User: The target is a DUF4382 domain-containing protein from a Gemmatimonadota bacterium.

Target sequence: MTVGLAALVAAACPYDRLLTSNGGLAISGGGGGSGPDALFFLVQPNDATAGNIITPAIQVEVLDSLRRPDTAYVNAITMSFAVNNVGARLSGTLSVVPVNGIASFGDLVVDKSASGFILRADGPGALTKTSTPFTIFAP

Starting nanobody, numbered sequentially along the chain: QVQLQESGGGLVQAGGSLRLSCKASGITVSKYSMTWYRQAPGKERELVALILDNGNTYTVDSVKGRFTISRDNVQNTVYLEMNNLKPEDTAVYYCNALGRRRARRYWGQGTQVTVSS

Modelled complex:
């Protein structure tokens, strides 16, 4: 409630990435929040062909409860299906520990074609986040 | 040619309800994954709800329990029933069709929903 607007910008303390996944502006404040972290798809899953790697790499950013990048987050972010109407298998490296608050998934593969797949990212202490829908084409 | 026409938007007070319609031509909605997105001023377009070709639905957590996607295959129309509306639901709502083949994604022109407190 008492969050000051730009008052904490002393010298090289940049106004961090404070936007939420819904576009809201988070104000950088003193001390960390006590609520859970949030996840944000910085790079969404692109359409791909079944059996091929989804490119570019999907990137999930971890934000603290004050919506600042959580560059100290140490747990793995796990990727799974939120929507999978054909029983496809998601393969590749499904659990990634973020580097500077960003977990990058560069080798994910879906083995069956369909439209409307949605991925889910989750990690300890973070609220889950779902991707936008994407299509996997038949080979 | 494919066209998606949204309608049913308007001004409503908080706690109210609206039903959006997306009438399609040039595609059969039951053959596509049909999606509602929304975009508030100055914000990125975000997913709201999805209905798959098999009829299964998905609704994002922020509107779960309040919004319901459905379709009418005879009218070739997709609906978004919006209940218990809140000011943060204010946005332009877009219908989108997502195909299984290398068909392009199709977008409507959008319909404005404004929720006043």
């Amino acid at each position: 409630m008492t969050v000051g607007l730009a008052a904490l910008v002393a010298a090289a303390c940049p106004y961090d990435r404070l936007l939420t996944s819904n576009g809201g502006l988070a104000i950088s404040g003193g001390g960390g929040g006590s609520g859970p972290d949030a996840l944000f798809f910085l790079v969404q899953p692109n359409d791909a062909t079944a059996g091929n790697i989804i490119t570019p790499a999907i990137q999930v950013e971890v934000l603290d409860s004050l919506r600042r990048p959580d560059t100290a987050y140490v747990n793995a972010i796990t990727m799974s299906f939120a929507v999978n109407n054909v029983g496809a298998r998601l393969s590749g490296t499904l659990s990634v520990v973020p580097v500077n608050g960003i977990a990058s998934f560069g080798d994910l593969v879906v083995d069956k074609s369909a439209s409307g797949f949605i991925l889910r990212a989750d990690g300890p202490g973070a609220l889950t986040k779902t991707s936008t829908p994407f299509t996997i084409f038949a080979p | 040619q494919v066209q998606l026409q949204e309608s049913g938007g308007g001004l409503v007070q908080a706690g109210g309800s609206l039903r959006l319609s997306c009438k399609a031509s040039g595609i059969t909605v039951s053959k596509y994954s049909m999606t509602w997105y929304r975009q508030a001023p100055g914000k990125e377009r975000e997913l709201v709800a999805l209905i798959l070709d098999n009829g299964n639905t998905y609704t994002v957590d922020s509107v779960k329990g309040r919004f319901t996607i459905s379709r009418d295959n005879v009218q070739n129309t997709v609906y978004l029933e919006m209940n218990n509306l809140k000011p943060e639901d204010t946005a332009v709502y877009y219908c989108n069709a997502l195909g299984r083949r290398r068909a392009r994604r199709y977008w409507g022109q959008g319909t404005q929903v404004t929720v006043s407190s």

Advisor: All structures and binding outcomes here are computed predictions, not measurements.

User: Do L52N, D53S and R102P make the nanobody stick better?

Advisor: No, predicted binding is far worse. In the starting design, L52 in CDR2 rests against target N85 and G116, D53 grazes N85, and R102 in CDR3 lies on target F137. The variant has no reliable pose, so its contacts are unknown. Making leucine polar may cost a snug nonpolar fit.

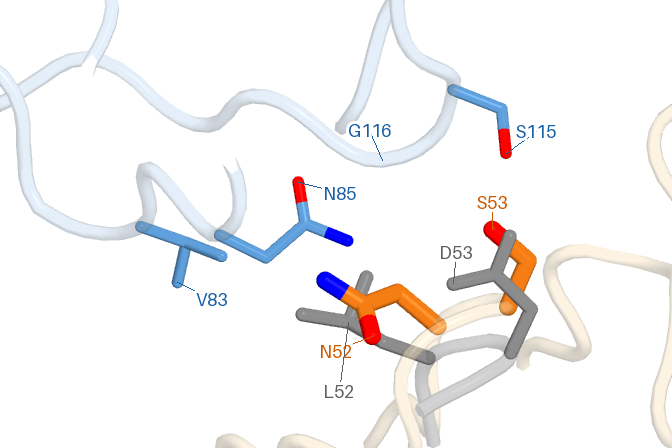
L52N and D53S overlaid on the earlier pose near target N85 and G116, with old side chains gray, new ones orange and target residues blue. Throughout, dashed lines are the polar contacts of just the one model drawn; only those that persist from model to model count as bonds in the text.

User: Do L98H, R101K and R105I leave affinity intact?

Advisor: No, predicted affinity drops sharply. In CDR3, L98 sits against target P133 and F134, R101 brushes F137, and R105 forms a salt bridge with target D47. The variant cannot be placed with confidence. Isoleucine cannot pair with aspartate, and histidine is more polar than leucine, so either may contribute.

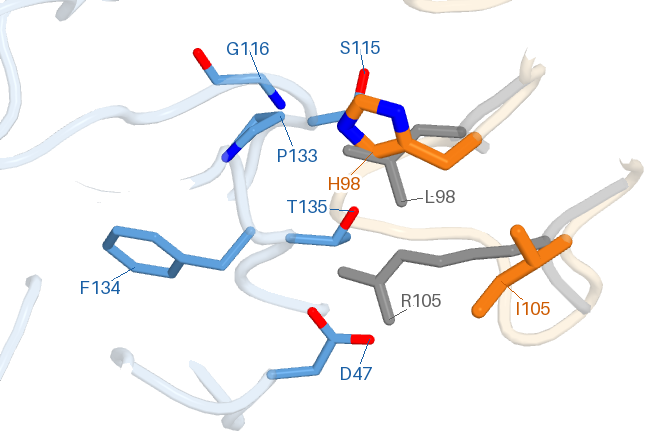
L98H and R105I overlaid on the earlier pose near target D47, P133 and F134.

User: Do Y58F, R100L and R102P improve binding, or are they a liability?

Advisor: They improve predicted binding, and this variant becomes the incumbent. In CDR2, F58 keeps the ring against target V83 and I118 but loses tyrosine's contact and hydrogen bond with T130. L100 settles against target A114, T135 and F137, which arginine only skimmed. P102 lets go of F137 while binder A103 picks it up, and binder G99 loses its backbone hydrogen bond to T135. Better nonpolar packing may outweigh the lost bonds, though no mutation can be credited alone.

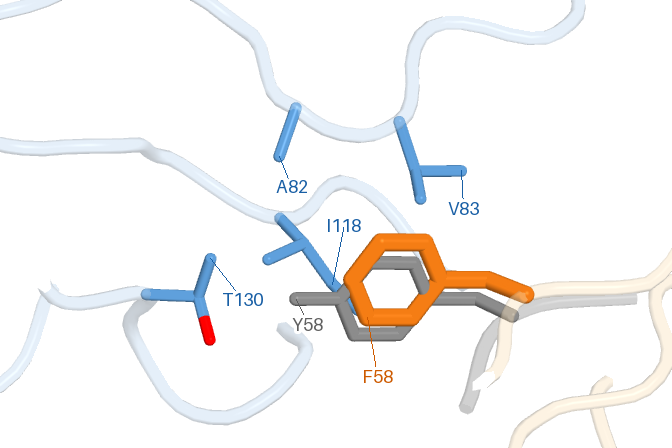
Y58F beside target V83, I118 and T130.

User: Is binding stronger with S33L, T35F and R105Y?

Advisor: No, it is predicted to be much weaker than the incumbent's, with no dependable pose. S33 in CDR1 hydrogen-bonds to target S115, and T35 just reaches target P133, so bulky replacements may crowd both. Tyrosine also lacks the charge that R105 offers target D47.

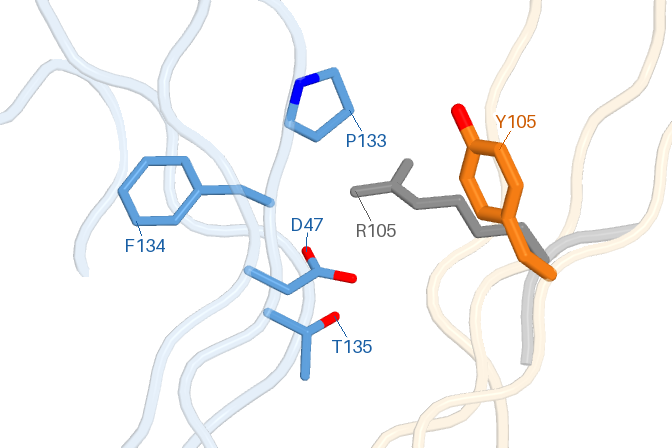
R105Y overlaid on the earlier pose near target D47 and P133.

User: Does affinity survive L52A, N54Y and L98D?

Advisor: No, computed affinity falls steeply, and no clear pose emerges. Alanine is probably too short to cover target V83, N85 and G116 as L52 does. N54Y removes the CDR2 amide that hydrogen-bonds to N85, and L98D puts a charge where leucine meets the nonpolar ring of target P133.

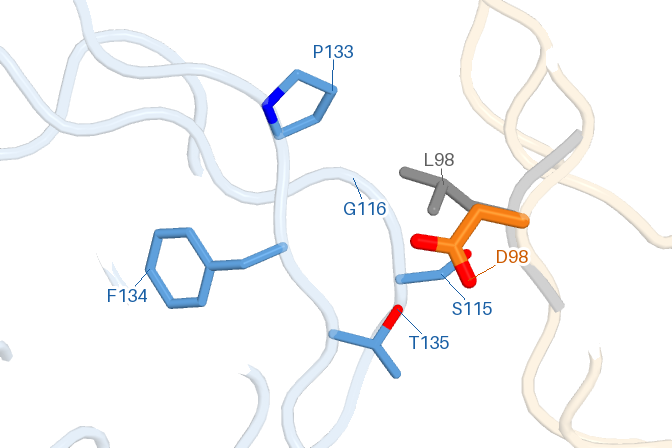
L98D overlaid on the earlier pose near target P133 and F134.

User: Are S33N, L50F and L98I a help or a hindrance?

Advisor: A major predicted hindrance, leaving the pose uncertain. Binder S33 fits against target S115, L50 against G116 and I118, and L98 against P133. Asparagine and phenylalanine add bulk, while isoleucine branches nearer the backbone, so shape may matter even where the chemistry is similar.

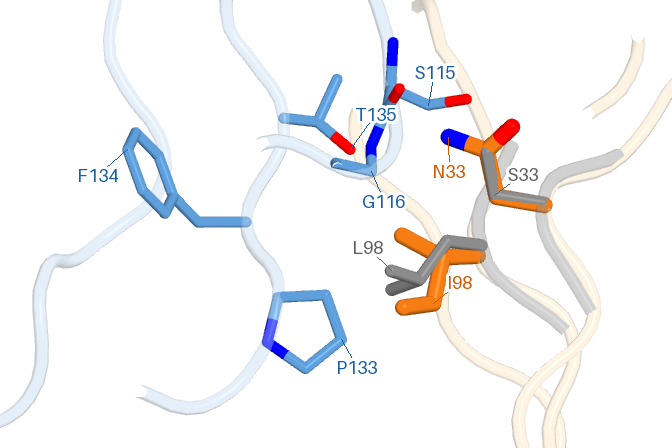
L98I and S33N overlaid on the earlier pose near target S115 and P133.

User: Do L50P, L52P and G99S tighten binding?

Advisor: No, modelled binding is far poorer, without a trustworthy pose. The two leucines cover target V83, N85, G116 and I118. Prolines shorten that reach and may distort the binder strand running into CDR2. Serine adds a side chain where G99 skims target S115 and T135.

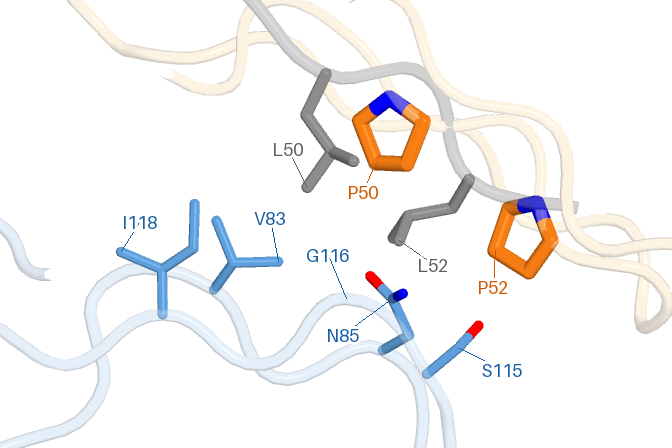
L52P and L50P near target V83, G116 and I118.

User: Is affinity preserved with L52H, N56Q and A103L?

Advisor: No, a large loss is predicted, and the pose is unresolved. Histidine brings a polar ring to the spot where L52 meets target V83, N85 and G116. Glutamine lengthens the CDR2 side chain that hydrogen-bonds to N85, and leucine enlarges the one against target F137. Any of these could spoil the fit.

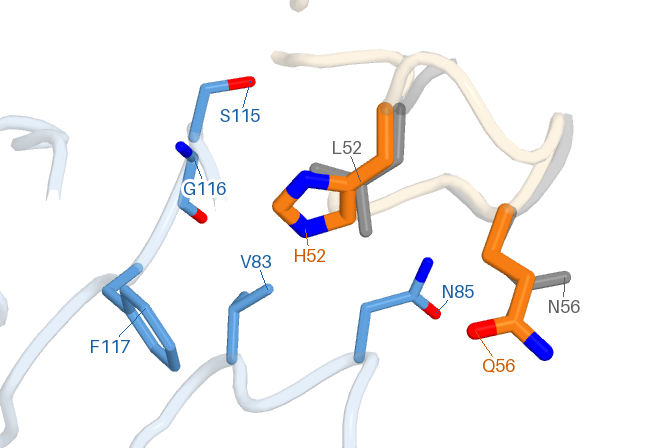
L52H and N56Q overlaid on the earlier pose near target V83 and N85.

User: Are S33P, L52M and N54L an asset or a liability?

Advisor: A serious liability, by prediction, with no convincing pose. The side chains replacing S33 and N54 cannot hydrogen-bond to target S115 and N85, and proline may strain CDR1. Methionine stays nonpolar but may fill L52's place beside target G116 less neatly.

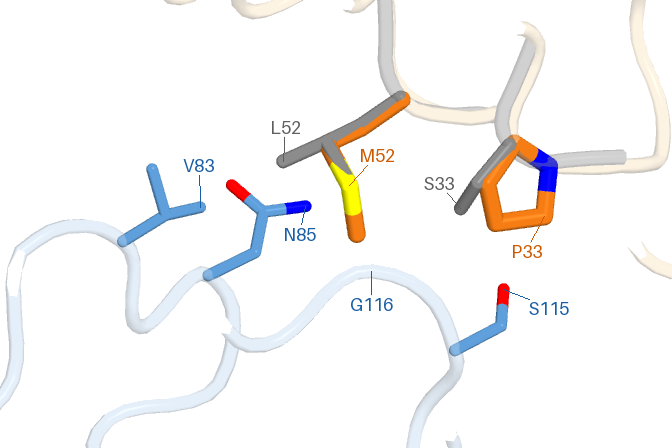
L52M and S33P overlaid on the earlier pose near target S115 and G116.

User: Does the binder hold on better with N54Y, L98N and R105M?

Advisor: No, it is expected to bind far less well, and its placement is unclear. N54 gives up the amide that bonds to target N85, the leucine against target P133 turns polar, and uncharged methionine cannot reproduce R105's salt bridge to target D47.

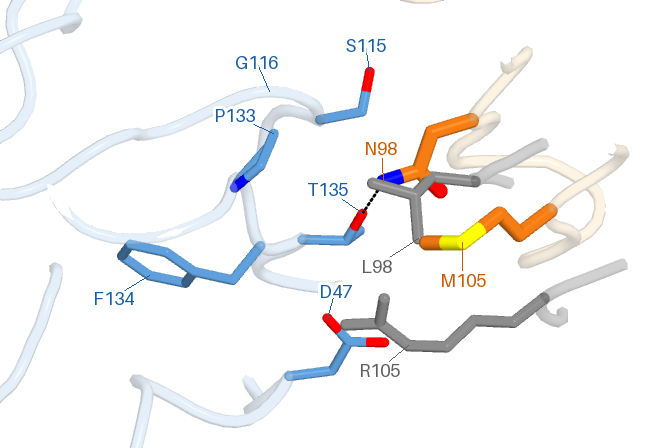
L98N and R105M near target D47 and P133.

User: Do S33A, N56G and A103G leave affinity intact?

Advisor: Predicted affinity actually rises a great deal, making this the incumbent. A33 still touches target S115 but without serine's hydrogen bonds, G56 loses the bond to target N85, and G103 leaves F137. Elsewhere, binder G99 regains its backbone bond to T135, L50 trades I118 for P133, and L100 trades F137 for S115. Smaller side chains may let the loops seat better, though their separate effects are unknown.

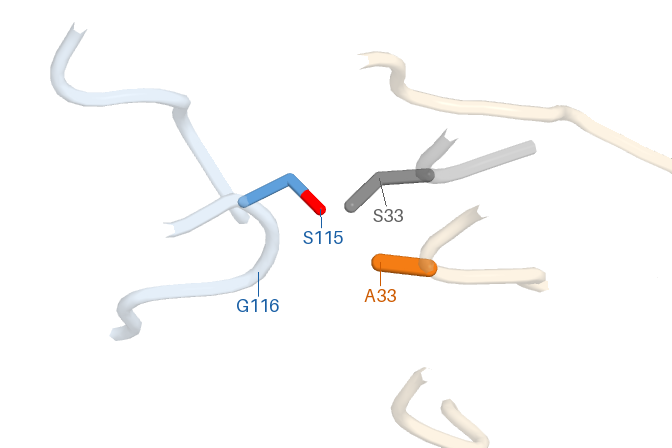
S33A beside target S115 and G116.

User: Do F58Y, R104S and R105K help or hurt?

Advisor: They hurt predicted binding badly. Y58 still meets target V83 and I118, but loses F58's contact with T130 and gains no hydrogen bond. Binder position 104 has no lasting contact either way. K105 keeps the positive charge yet loses the salt bridge to target D47, suggesting that arginine's reach and forked tip matter.

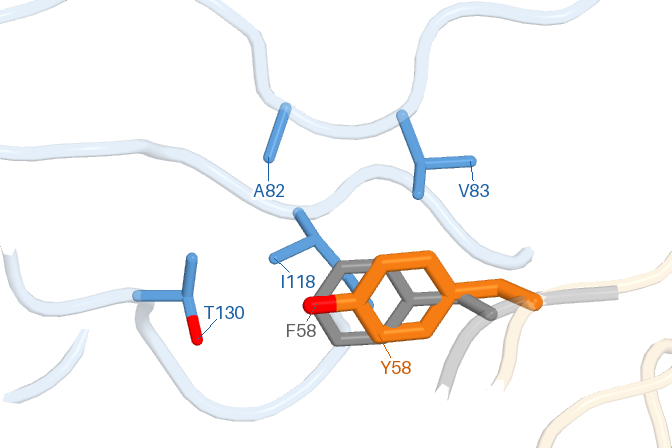
F58Y beside target V83, I118 and T130.

User: Do F58I, L100M and P102L strengthen binding?

Advisor: No, predicted binding is much worse, and no firm pose is found. In the incumbent, F58 spans target V83, I118 and T130, L100 meets A114 and S115, and P102 now lies against F137. All the replacements are nonpolar, so the cost may come from losing a broad ring, leucine's shape or proline's rigidity.

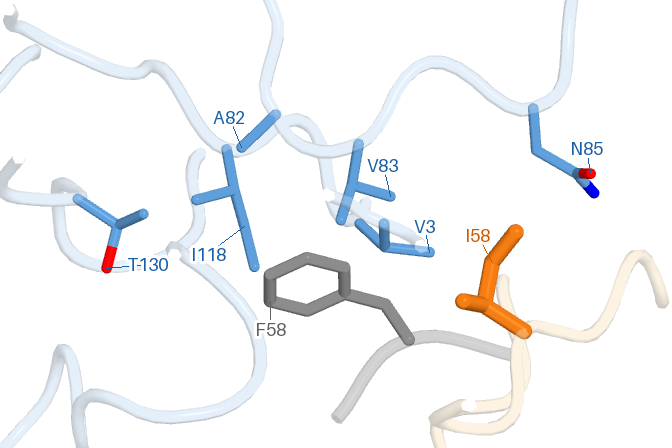
F58I near target V83, I118 and T130.

User: Does affinity hold up with V29F, T35S and R104S?

Advisor: It actually increases in the prediction, and this becomes the incumbent. Binder positions 29, in CDR1, and 104 make no lasting target contact before or after, and S35 grazes target P133 as threonine did. Binder L50 regains target I118, but the mutated residues' own contacts do not explain the gain.

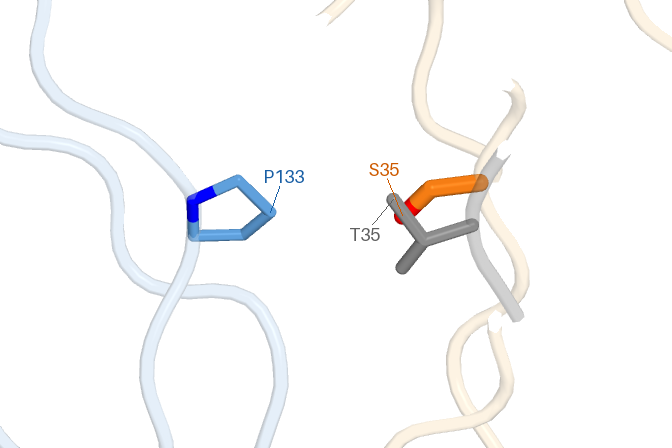
T35S beside target P133.

User: Are S35E, L52F and L100H a benefit or a liability?

Advisor: A large predicted liability, with no reliable pose. Glutamate puts length and charge beside target P133, phenylalanine may be too bulky for L52's place against target V83, N85 and G116, and histidine brings a polar ring to L100's contact with target A114 and S115.

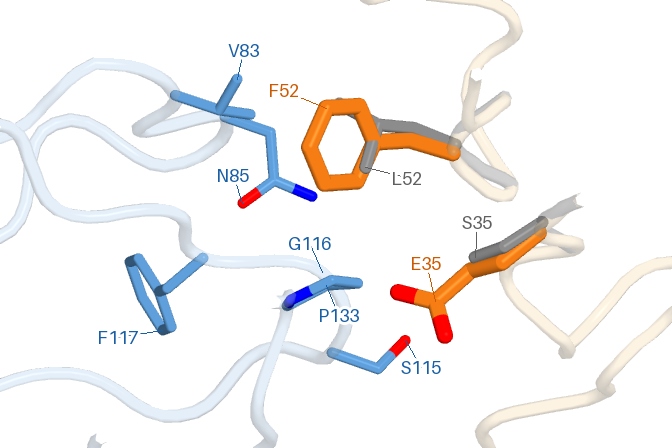
L52F and S35E overlaid on the earlier pose near target N85, G116 and P133.

User: Which design is best overall?

Advisor: The one carrying V29F, S33A, T35S, N56G, Y58F, R100L, R102P, A103G and R104S. It is predicted to bind far better than the start, with a confidently modelled interface.

Final sequence: QVQLQESGGGLVQAGGSLRLSCKASGITFSKYAMSWYRQAPGKERELVALILDNGGTFTVDSVKGRFTISRDNVQNTVYLEMNNLKPEDTAVYYCNALGLRPGSRYWGQGTQVTVSS

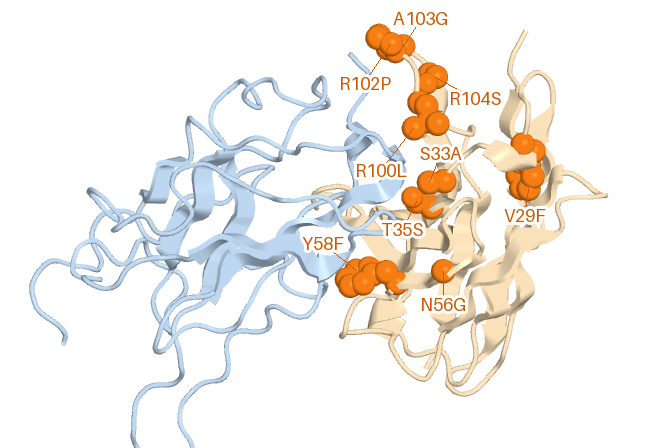
The whole final complex, target pale blue and binder pale orange, with side chains that differ from the start as orange spheres.

User: What does this target want from a binder?

Advisor: The predictions favor closely fitted nonpolar side chains. Binder L50, L52 and F58 cover the target patch around V83, G116 and I118, while L98, L100 and P102 meet P133, A114 and F137, respectively. In the framework, binder Y37 and L47 rest on target T132 and P133, and E44 on Y15 and F40, though no step tests them.

The favored polar links are binder R105's salt bridge to target D47 and backbone hydrogen bonds from binder L98 and G99 to target S115 and T135. Small residues suit binder positions 33, 35, 56 and 103, even at the price of side-chain hydrogen bonds.

The predictions disfavor bulk at 33 and 35, and every variant replacing L50, L52, N54, L98 or R105 fares far worse. Because each step combines mutations, these are patterns rather than isolated effects.